Side-chain swaps in a minibinder against a Bacteroidota DUF4440 protein

The surface covered by this binder is a stretch of β-strands with neighboring helices and loops, where aromatic side chains lie among charged and polar ones. It belongs to a DUF4440 domain-containing protein from Bacteroidota. All structures and binding outcomes here were computed, and none was measured in an experiment.

Target sequence: MVIVCCIGGTKVKIKPSLKNPKSEHLSQTSVMKKSVAFLFLLAFNACSDLPSAKELERIKKEVIETELAFTRMAADSRIEAAFLHYAAKDAVLKRGNKLIAGFDSISAYLVENKQAGAELTWYPDFSDVAASGDLAYTYGKFVYSFPDSTGTIRKQEGIFHTVWKRQTDGKWKFVWD

Starting binder sequence: QNYTEELDAMSVEELEELLKQAEEMLKEAEENGDASPEVIEELKELVAQTKDSIFFQNPPIAKQ

Here is the predicted structure of the unmutated complex.
Amino acid sequence: MVIVCCIGGTKVKIKPSLKNPKSEHLSQTSVMKKSVAFLFLLAFNACSDLPSAKELERIKKEVIETELAFTRMAADSRIEAAFLHYAAKDAVLKRGNKLIAGFDSISAYLVENKQAGAELTWYPDFSDVAASGDLAYTYGKFVYSFPDSTGTIRKQEGIFHTVWKRQTDGKWKFVWD
Amino acid sequence: QNYTEELDAMSVEELEELLKQAEEMLKEAEENGDASPEVIEELKELVAQTKDSIFFQNPPIAKQ
Repeated sequence: MVIVCCIGGTKVKIKPSLKNPKSEHLSQTSVMKKSVAFLFLLAFNACSDLPSAKELERIKKEVIETELAFTRMAADSRIEAAFLHYAAKDAVLKRGNKLIAGFDSISAYLVENKQAGAELTWYPDFSDVAASGDLAYTYGKFVYSFPDSTGTIRKQEGIFHTVWKRQTDGKWKFVWD
Repeated sequence: QNYTEELDAMSVEELEELLKQAEEMLKEAEENGDASPEVIEELKELVAQTKDSIFFQNPPIAKQ
């Protein structure tokens, strides 16, 4: 690979190189025995606390509103403050090929990577919630902008995917962003 | 000089390598005192614009 720098008006010659990695896997379920009717009745009673279909629809809206509060906080205050407010203790950020795992590592990463004048906004196009009512995901589009060194506002758009987990205090925090 | 179009066509790996070399060249030019102010300024512009392109292609805070 040959890299040539521009010195004294000489043309910069750059040879681009493209590479694309791929692939993933997932698994697993379990089955119930048909033996003791009494034990089956006890298991049925333990499941009576699951949200109804109507309540699951309300919870999807609650998750959407949480995501909207998150983007609003990022717009109204500092981006890093919003992320730290909504991150769970065991949250993971994925950025490029990096995983930043845990609240303290996320805090250090966001502080180290602050950028003056940057703006980040997004809108959730979709949410879904597990039957338990305590795990959800969203996706949608984001816009990121920052002023570059030439004075031009650089703008990038993309797709976000967030996994939310209801905390013991009932509030939603992201476990994946 | 504005190198943005050329830099944005490069991969992040290529940009990081270019940044390393440009920063080394700038350090040497500043330490040796042989380079003209125009050359030093052009190297500073290249370093700044390379950082901009890395940040644009892989913004650390943006949702990936």

The 64-residue binder had three helices and a C-terminal tail, and it met the target mainly through the third helix and the tail. Each step made one swap in the parent, meaning the best design up to that point.

Step 1. A48L enlarged Ala48, in the binder's third helix, which had only grazed the target's Ser149. The variant ranked lower and was dropped. It could not be placed on the target with confidence, so there were no new contacts to inspect. Leucine may have been too bulky so close to the loop carrying Ser149.

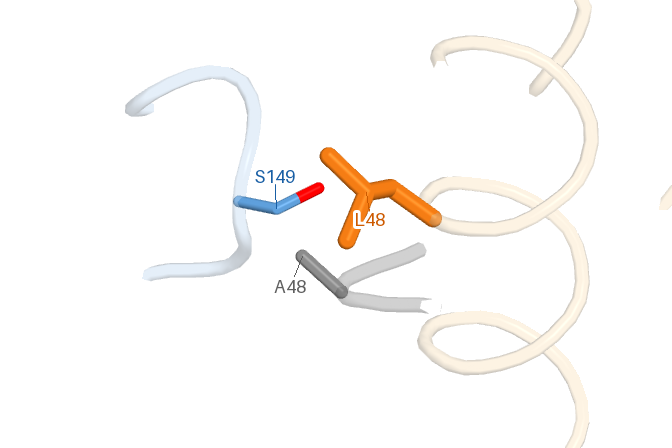
A48L beside target Ser149, with the old side chain in gray, the new one in orange and target residues in blue. Dashes in these pictures mark polar contacts in a single prediction; some don't hold up in repeat predictions, and the text doesn't count them.

Step 2. D52N turned an acid in the third helix into its amide. Binder Asp52 had rested against target Asp148 and Ser149 and hydrogen-bonded to both the side chain and backbone of Ser149, despite the nearby negative charge of Asp148. Predicted binding was sharply reduced, and the parent stayed. No reliable arrangement of the complex emerged. Asparagine is nearly the same size but replaces an accepting oxygen with a donor group, which suggests that the hydrogen bonds to Ser149 mattered more than relief from charge repulsion.

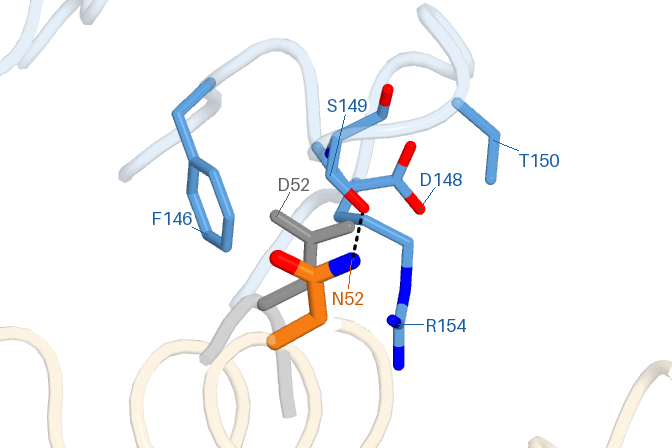
D52N with target Asp148, Ser149 and Thr150, along with Phe146 and Arg154.

Step 3. D52G removed the same side chain altogether, along with the carboxylate facing target Ser149. This design ranked far lower and was discarded. Its position on the target was again uncertain. Glycine has no side chain to hydrogen-bond with and also tends to loosen helices, so either effect could have contributed.

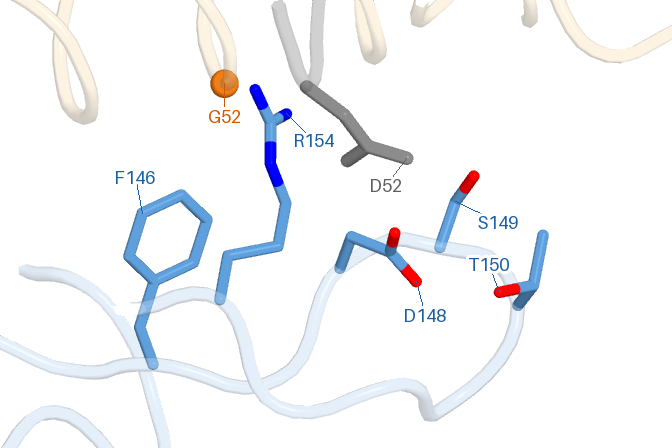
D52G near target residues Phe146, Asp148, Ser149, Thr150 and Arg154.

Step 4. A9Q put a longer, polar side chain in the binder's first helix, where Ala9 had no lasting contact with the target. Predicted binding was unchanged, so the parent was kept. Gln9 found no partner either, as might be expected for a position outside the interface.

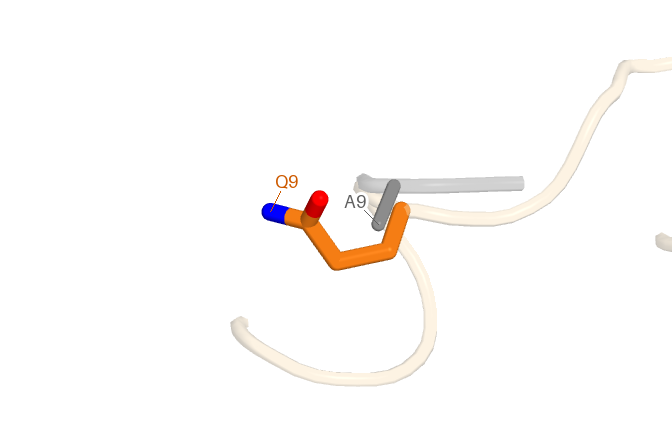
A9Q, with no target residue near enough to be drawn.

Step 5. F55N replaced an aromatic ring near the end of the third helix with a small amide. Binder Phe55 had leaned on target Gln115 and Phe146. The variant ranked higher and became the parent. Asn55 still touched Phe146, now also lay against Tyr144, and hydrogen-bonded to Gln115 and Tyr144. The tail adjusted as well: binder Asn58 bonded to the backbone of Gly96, Ile61 traded Leu110 for Tyr144, and Lys63 reached Leu120, while Pro59 left Gln156 and Pro60 lost its backbone bond to Tyr109. The amide probably suited the polar groups here better than the ring had, though the resettled tail may share the credit.

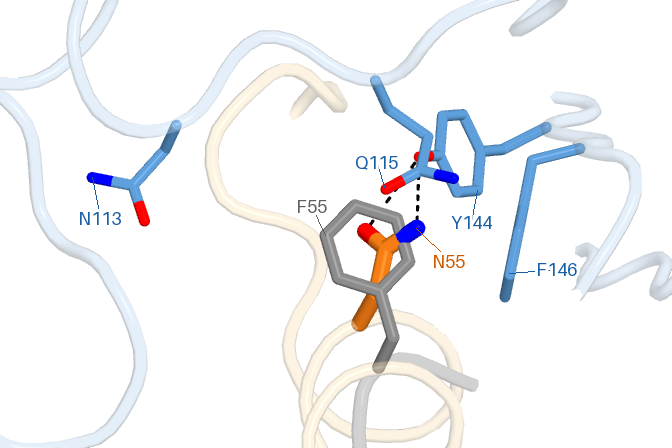
F55N among target Asn113, Gln115, Tyr144 and Phe146.

Step 6. I61E introduced a charge into the tail, where binder Ile61 had been in contact with target Ile79 and Tyr144. Predicted binding improved, and this swap was carried forward alongside F55N. Glu61 kept the contact with Ile79, lay along Lys114 and hydrogen-bonded to the backbone of Gln115, although it also came near the like-charged Glu80. Binder Ala62 picked up a contact with Phe142, and Asn55 gave up its bond to Gln115. A plausible reading is that glutamate's carbon stem preserved some of the packing while its tip found a polar partner that isoleucine could not use.

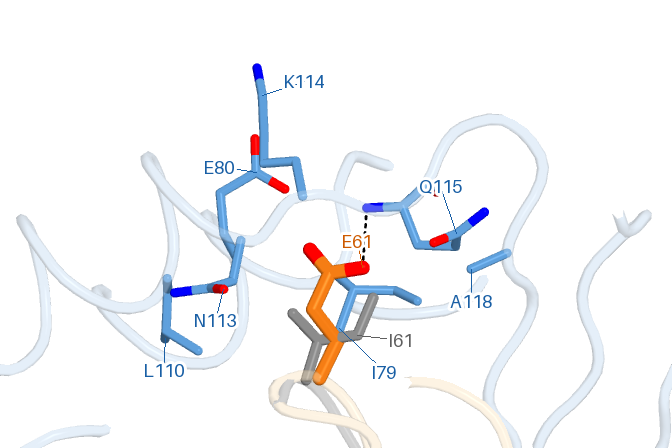
I61E with surrounding target residues including Ile79, Glu80, Lys114 and Gln115.

Step 7. K20E reversed a charge in the second helix, at a binder lysine with no regular partner on the target. The ranking stayed about level, and the swap was not kept. Glu20 was equally out of contact, so the sign of the charge seemed to matter little here.

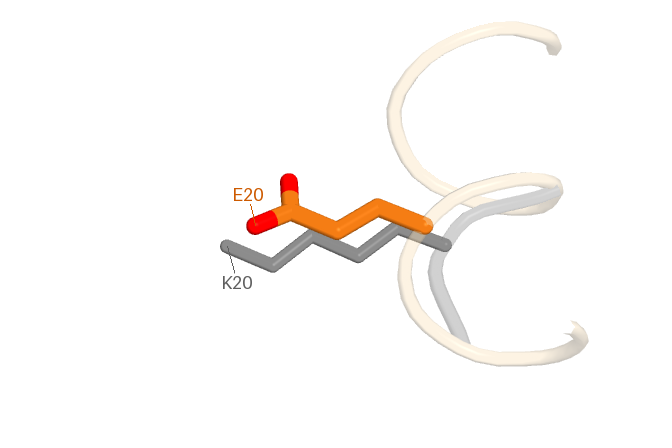
K20E, shown without target residues because none lies close enough.

Step 8. F56Q exchanged an aromatic side chain in the third helix for a polar one. Binder Phe56 had sat against target Phe146 and Arg154, with its backbone hydrogen-bonded to Gln156. The result ranked below the parent and was set aside. Gln56 still reached Phe146 and Arg154 and bonded to the backbone of Lys155, and binder Asn55 gained a contact with Tyr144, but the bond to Gln156 was gone. A flat ring probably fitted between a phenylalanine and an arginine better than a flexible amide did.

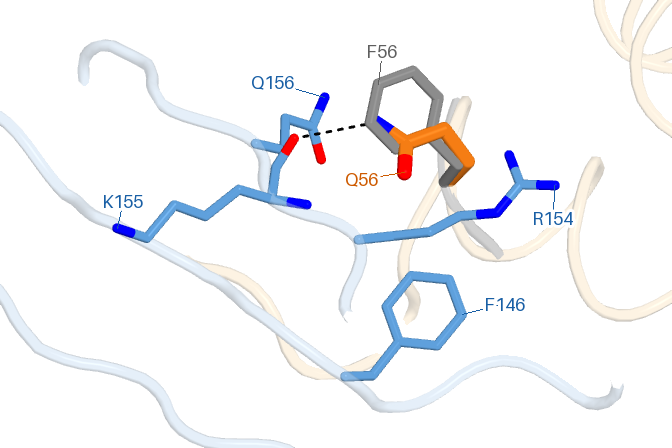
F56Q next to target Phe146, Arg154, Lys155 and Gln156.

Step 9. V39E placed an acid early in the third helix, where binder Val39 had stayed clear of the target. There was no appreciable change in predicted binding, and the parent stood. Glu39 also made no stable contact, apparently being too far from the working end of this helix.

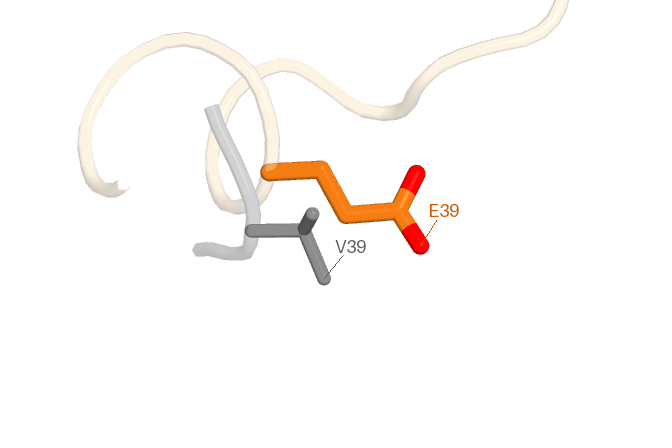
V39E, with no part of the target in drawing range.

Step 10. E5A trimmed binder Glu5, a first-helix residue that had not engaged the target consistently. The variant ranked about the same and was not adopted. Ala5 stayed out of the interface too, and the lost charge seemed to have been dispensable.

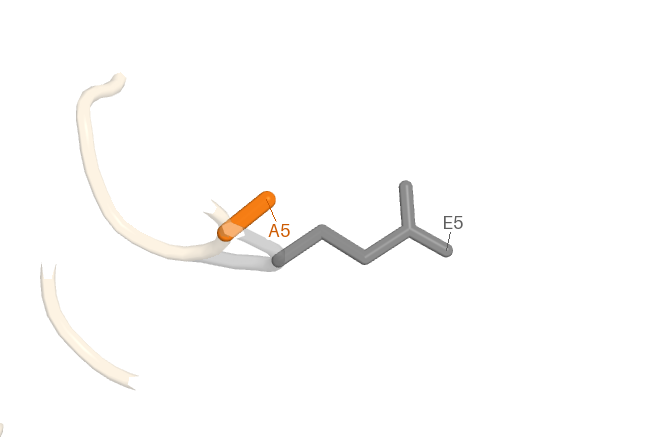
E5A, with no target residues close enough to appear.

Step 11. M25A shortened a hydrophobic side chain in the second helix, where binder Met25 had no persistent contact with the target. Predicted binding held steady, leaving the parent in place. Ala25 touched nothing on the target in any lasting way, and whatever methionine contributed to the binder's own fold did not show in the ranking.

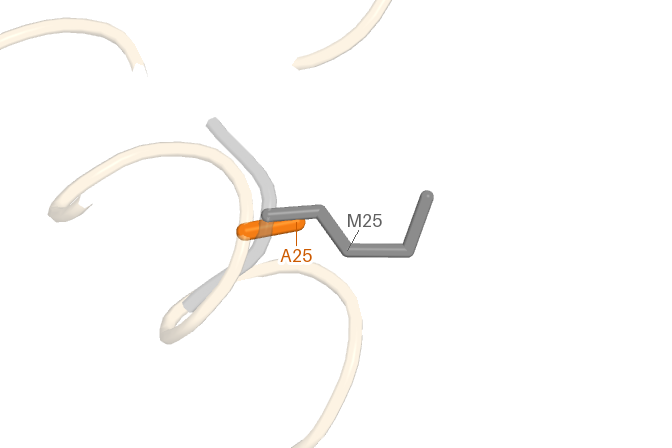
M25A, with no neighboring target residue to show.

Step 12. K63N put a short, neutral side chain near the tip of the tail. Binder Lys63 had run past target Phe83, Leu120, Trp122, Phe142 and Phe160, forming salt bridges with Glu67 and Asp177 and a hydrogen bond with Thr162. The design ranked far below the parent and was rejected. Asn63 made only a hydrogen bond to the backbone of His161, and the binder shifted on the target. Binder Pro60 came away from Tyr109 and Asn113, and Glu61 from Ile79. New contacts from Asn55 to Gln115 and Tyr144, and from Phe56 to Gln156, did not compensate. Lysine likely suited this pocket because its long carbon chain could line the hydrophobic walls while its charged tip reached the acids, and asparagine could do neither.

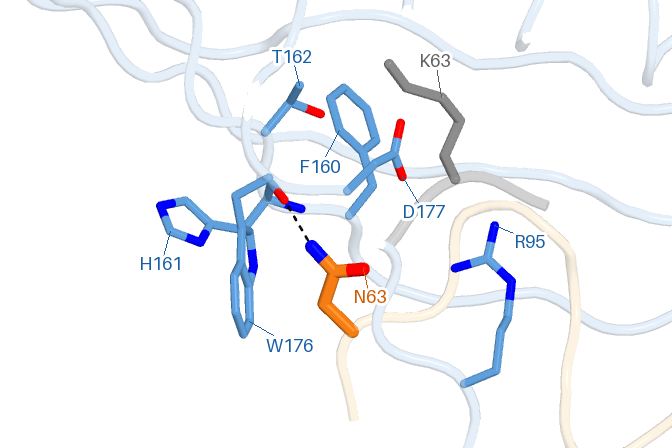
K63N, with the old binder overlaid on the new pose, near target residues including Phe160, His161, Thr162 and Asp177.

Step 13. E38A removed an acid from the early part of the third helix, where binder Glu38 had lacked a steady partner on the target. The ranking was essentially unchanged, so the parent remained. Ala38 had none either, in line with the result at neighboring position 39.

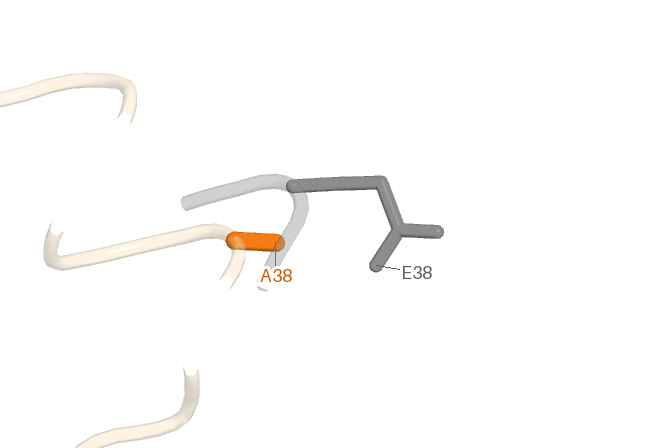
E38A, too far from the target for any of its residues to be drawn.

Step 14. Q57D put a shorter, charged residue at the end of the third helix, where binder Gln57 had just brushed target Gln156. Predicted binding was reduced, and the swap was dropped. Asp57 made the same faint contact, so the contacts did not explain the loss. Aspartate may have been less comfortable at a helix C-terminus, where negative charge is generally unfavorable.

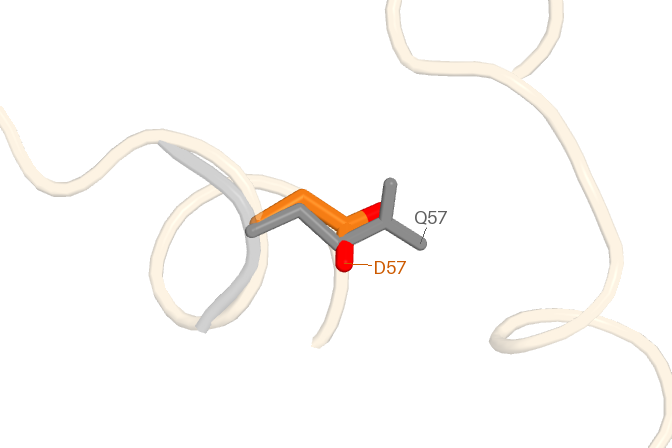
Q57D, with no target residue drawn nearby.

Step 15. E13N replaced an acid in the second helix with an amide. Binder Glu13 had been in marginal contact with target Asn97. The variant ranked level with the parent and was not taken forward. Asn13 no longer reached the target consistently, which suggested that the touch on Asn97 had been worth little.

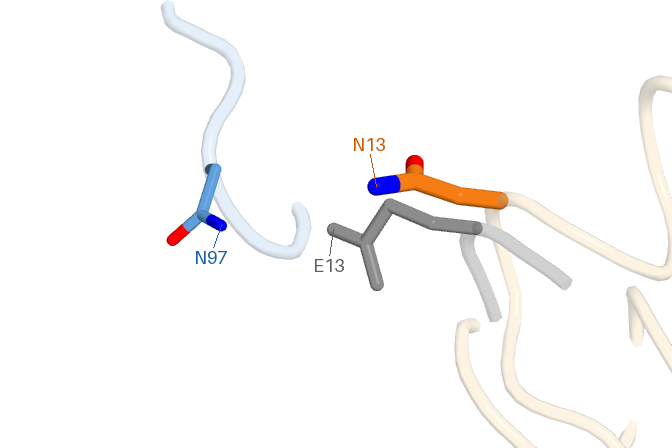
E13N near target Asn97.

Step 16. F56W enlarged the ring of binder Phe56, which had contacted target Phe146 and Arg154 while its backbone bonded to Gln156. Predicted binding was about the same, and phenylalanine was retained. Trp56 preserved those interactions, also rested on Gln156 and added a hydrogen bond to the backbone of Lys155. Both tryptophan and glutamine had now made that bond without improving the ranking, so the aromatic face appeared to be what counted.

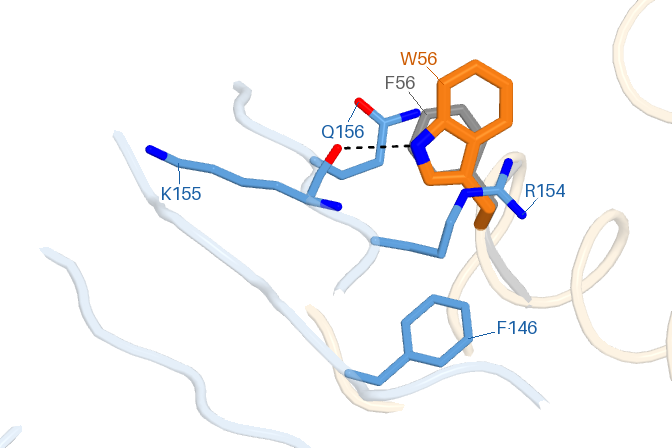
F56W with target Phe146, Arg154, Lys155 and Gln156 around it.

Step 17. D52Q put a longer, neutral side chain in place of binder Asp52, which had nestled against target Asp148 and hydrogen-bonded to Ser149. The ranking fell steeply, and the parent was kept. As with asparagine and glycine, the complex could not be modelled with confidence. All three replacements lacked the carboxylate, making it the likeliest requirement at this position.

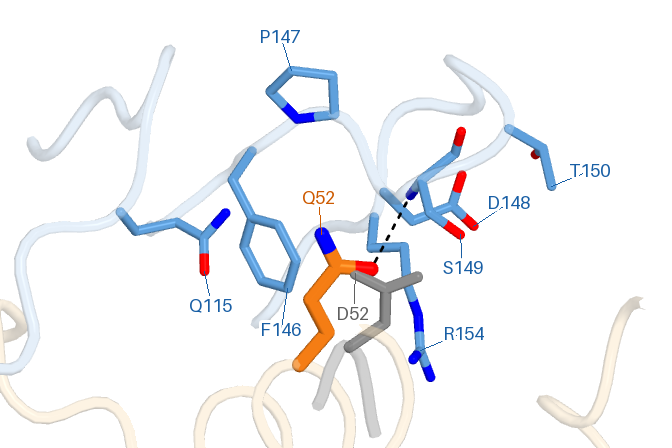
D52Q among target residues including Phe146, Asp148, Ser149, Thr150 and Arg154.

The best design overall was the one from step 6, carrying F55N and I61E. It ranked far higher than the starting binder, and its interface was predicted with confidence.

Final binder sequence: QNYTEELDAMSVEELEELLKQAEEMLKEAEENGDASPEVIEELKELVAQTKDSINFQNPPEAKQ

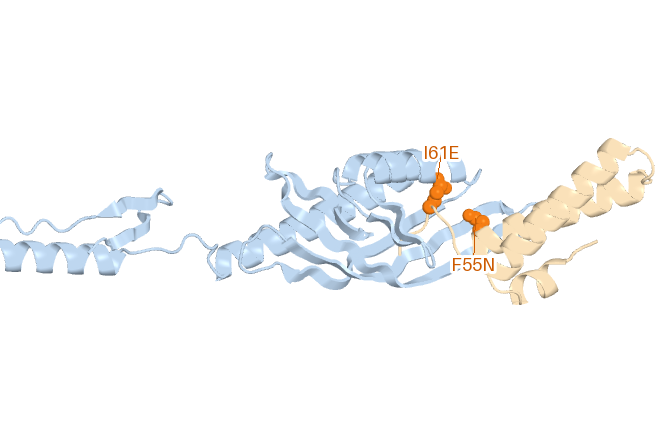
The whole final complex, with the target in pale blue, the binder in pale orange and the side chains changed from the start as orange spheres.

For this target, the predictions favor a binder with two anchors. One is an aspartate at binder position 52, hydrogen-bonded to target Ser149 even though Asp148 is close by. The other is a lysine at position 63, long enough to pass the pocket's aromatic residues and reach target Glu67 and Asp177. Between them, the predictions favor an aromatic ring at 56 against target Phe146 and Arg154, a small amide at 55 that can hydrogen-bond to Tyr144, and a glutamate at 61 that spans from Ile79 to the backbone of Gln115.

The final model also had binder Pro59, Pro60 and Ala62 lying against the target's Tyr144, Tyr109 and Phe142, respectively, and salt bridges from binder Asp8 to Arg154 and from Glu16 to Lys98, but none of these positions was varied. The swaps at binder positions 5, 9, 13, 20, 25, 38 and 39 made little difference. The predictions argue against neutralizing either anchor, giving up the ring at 56, or placing leucine at 48 or aspartate at 57.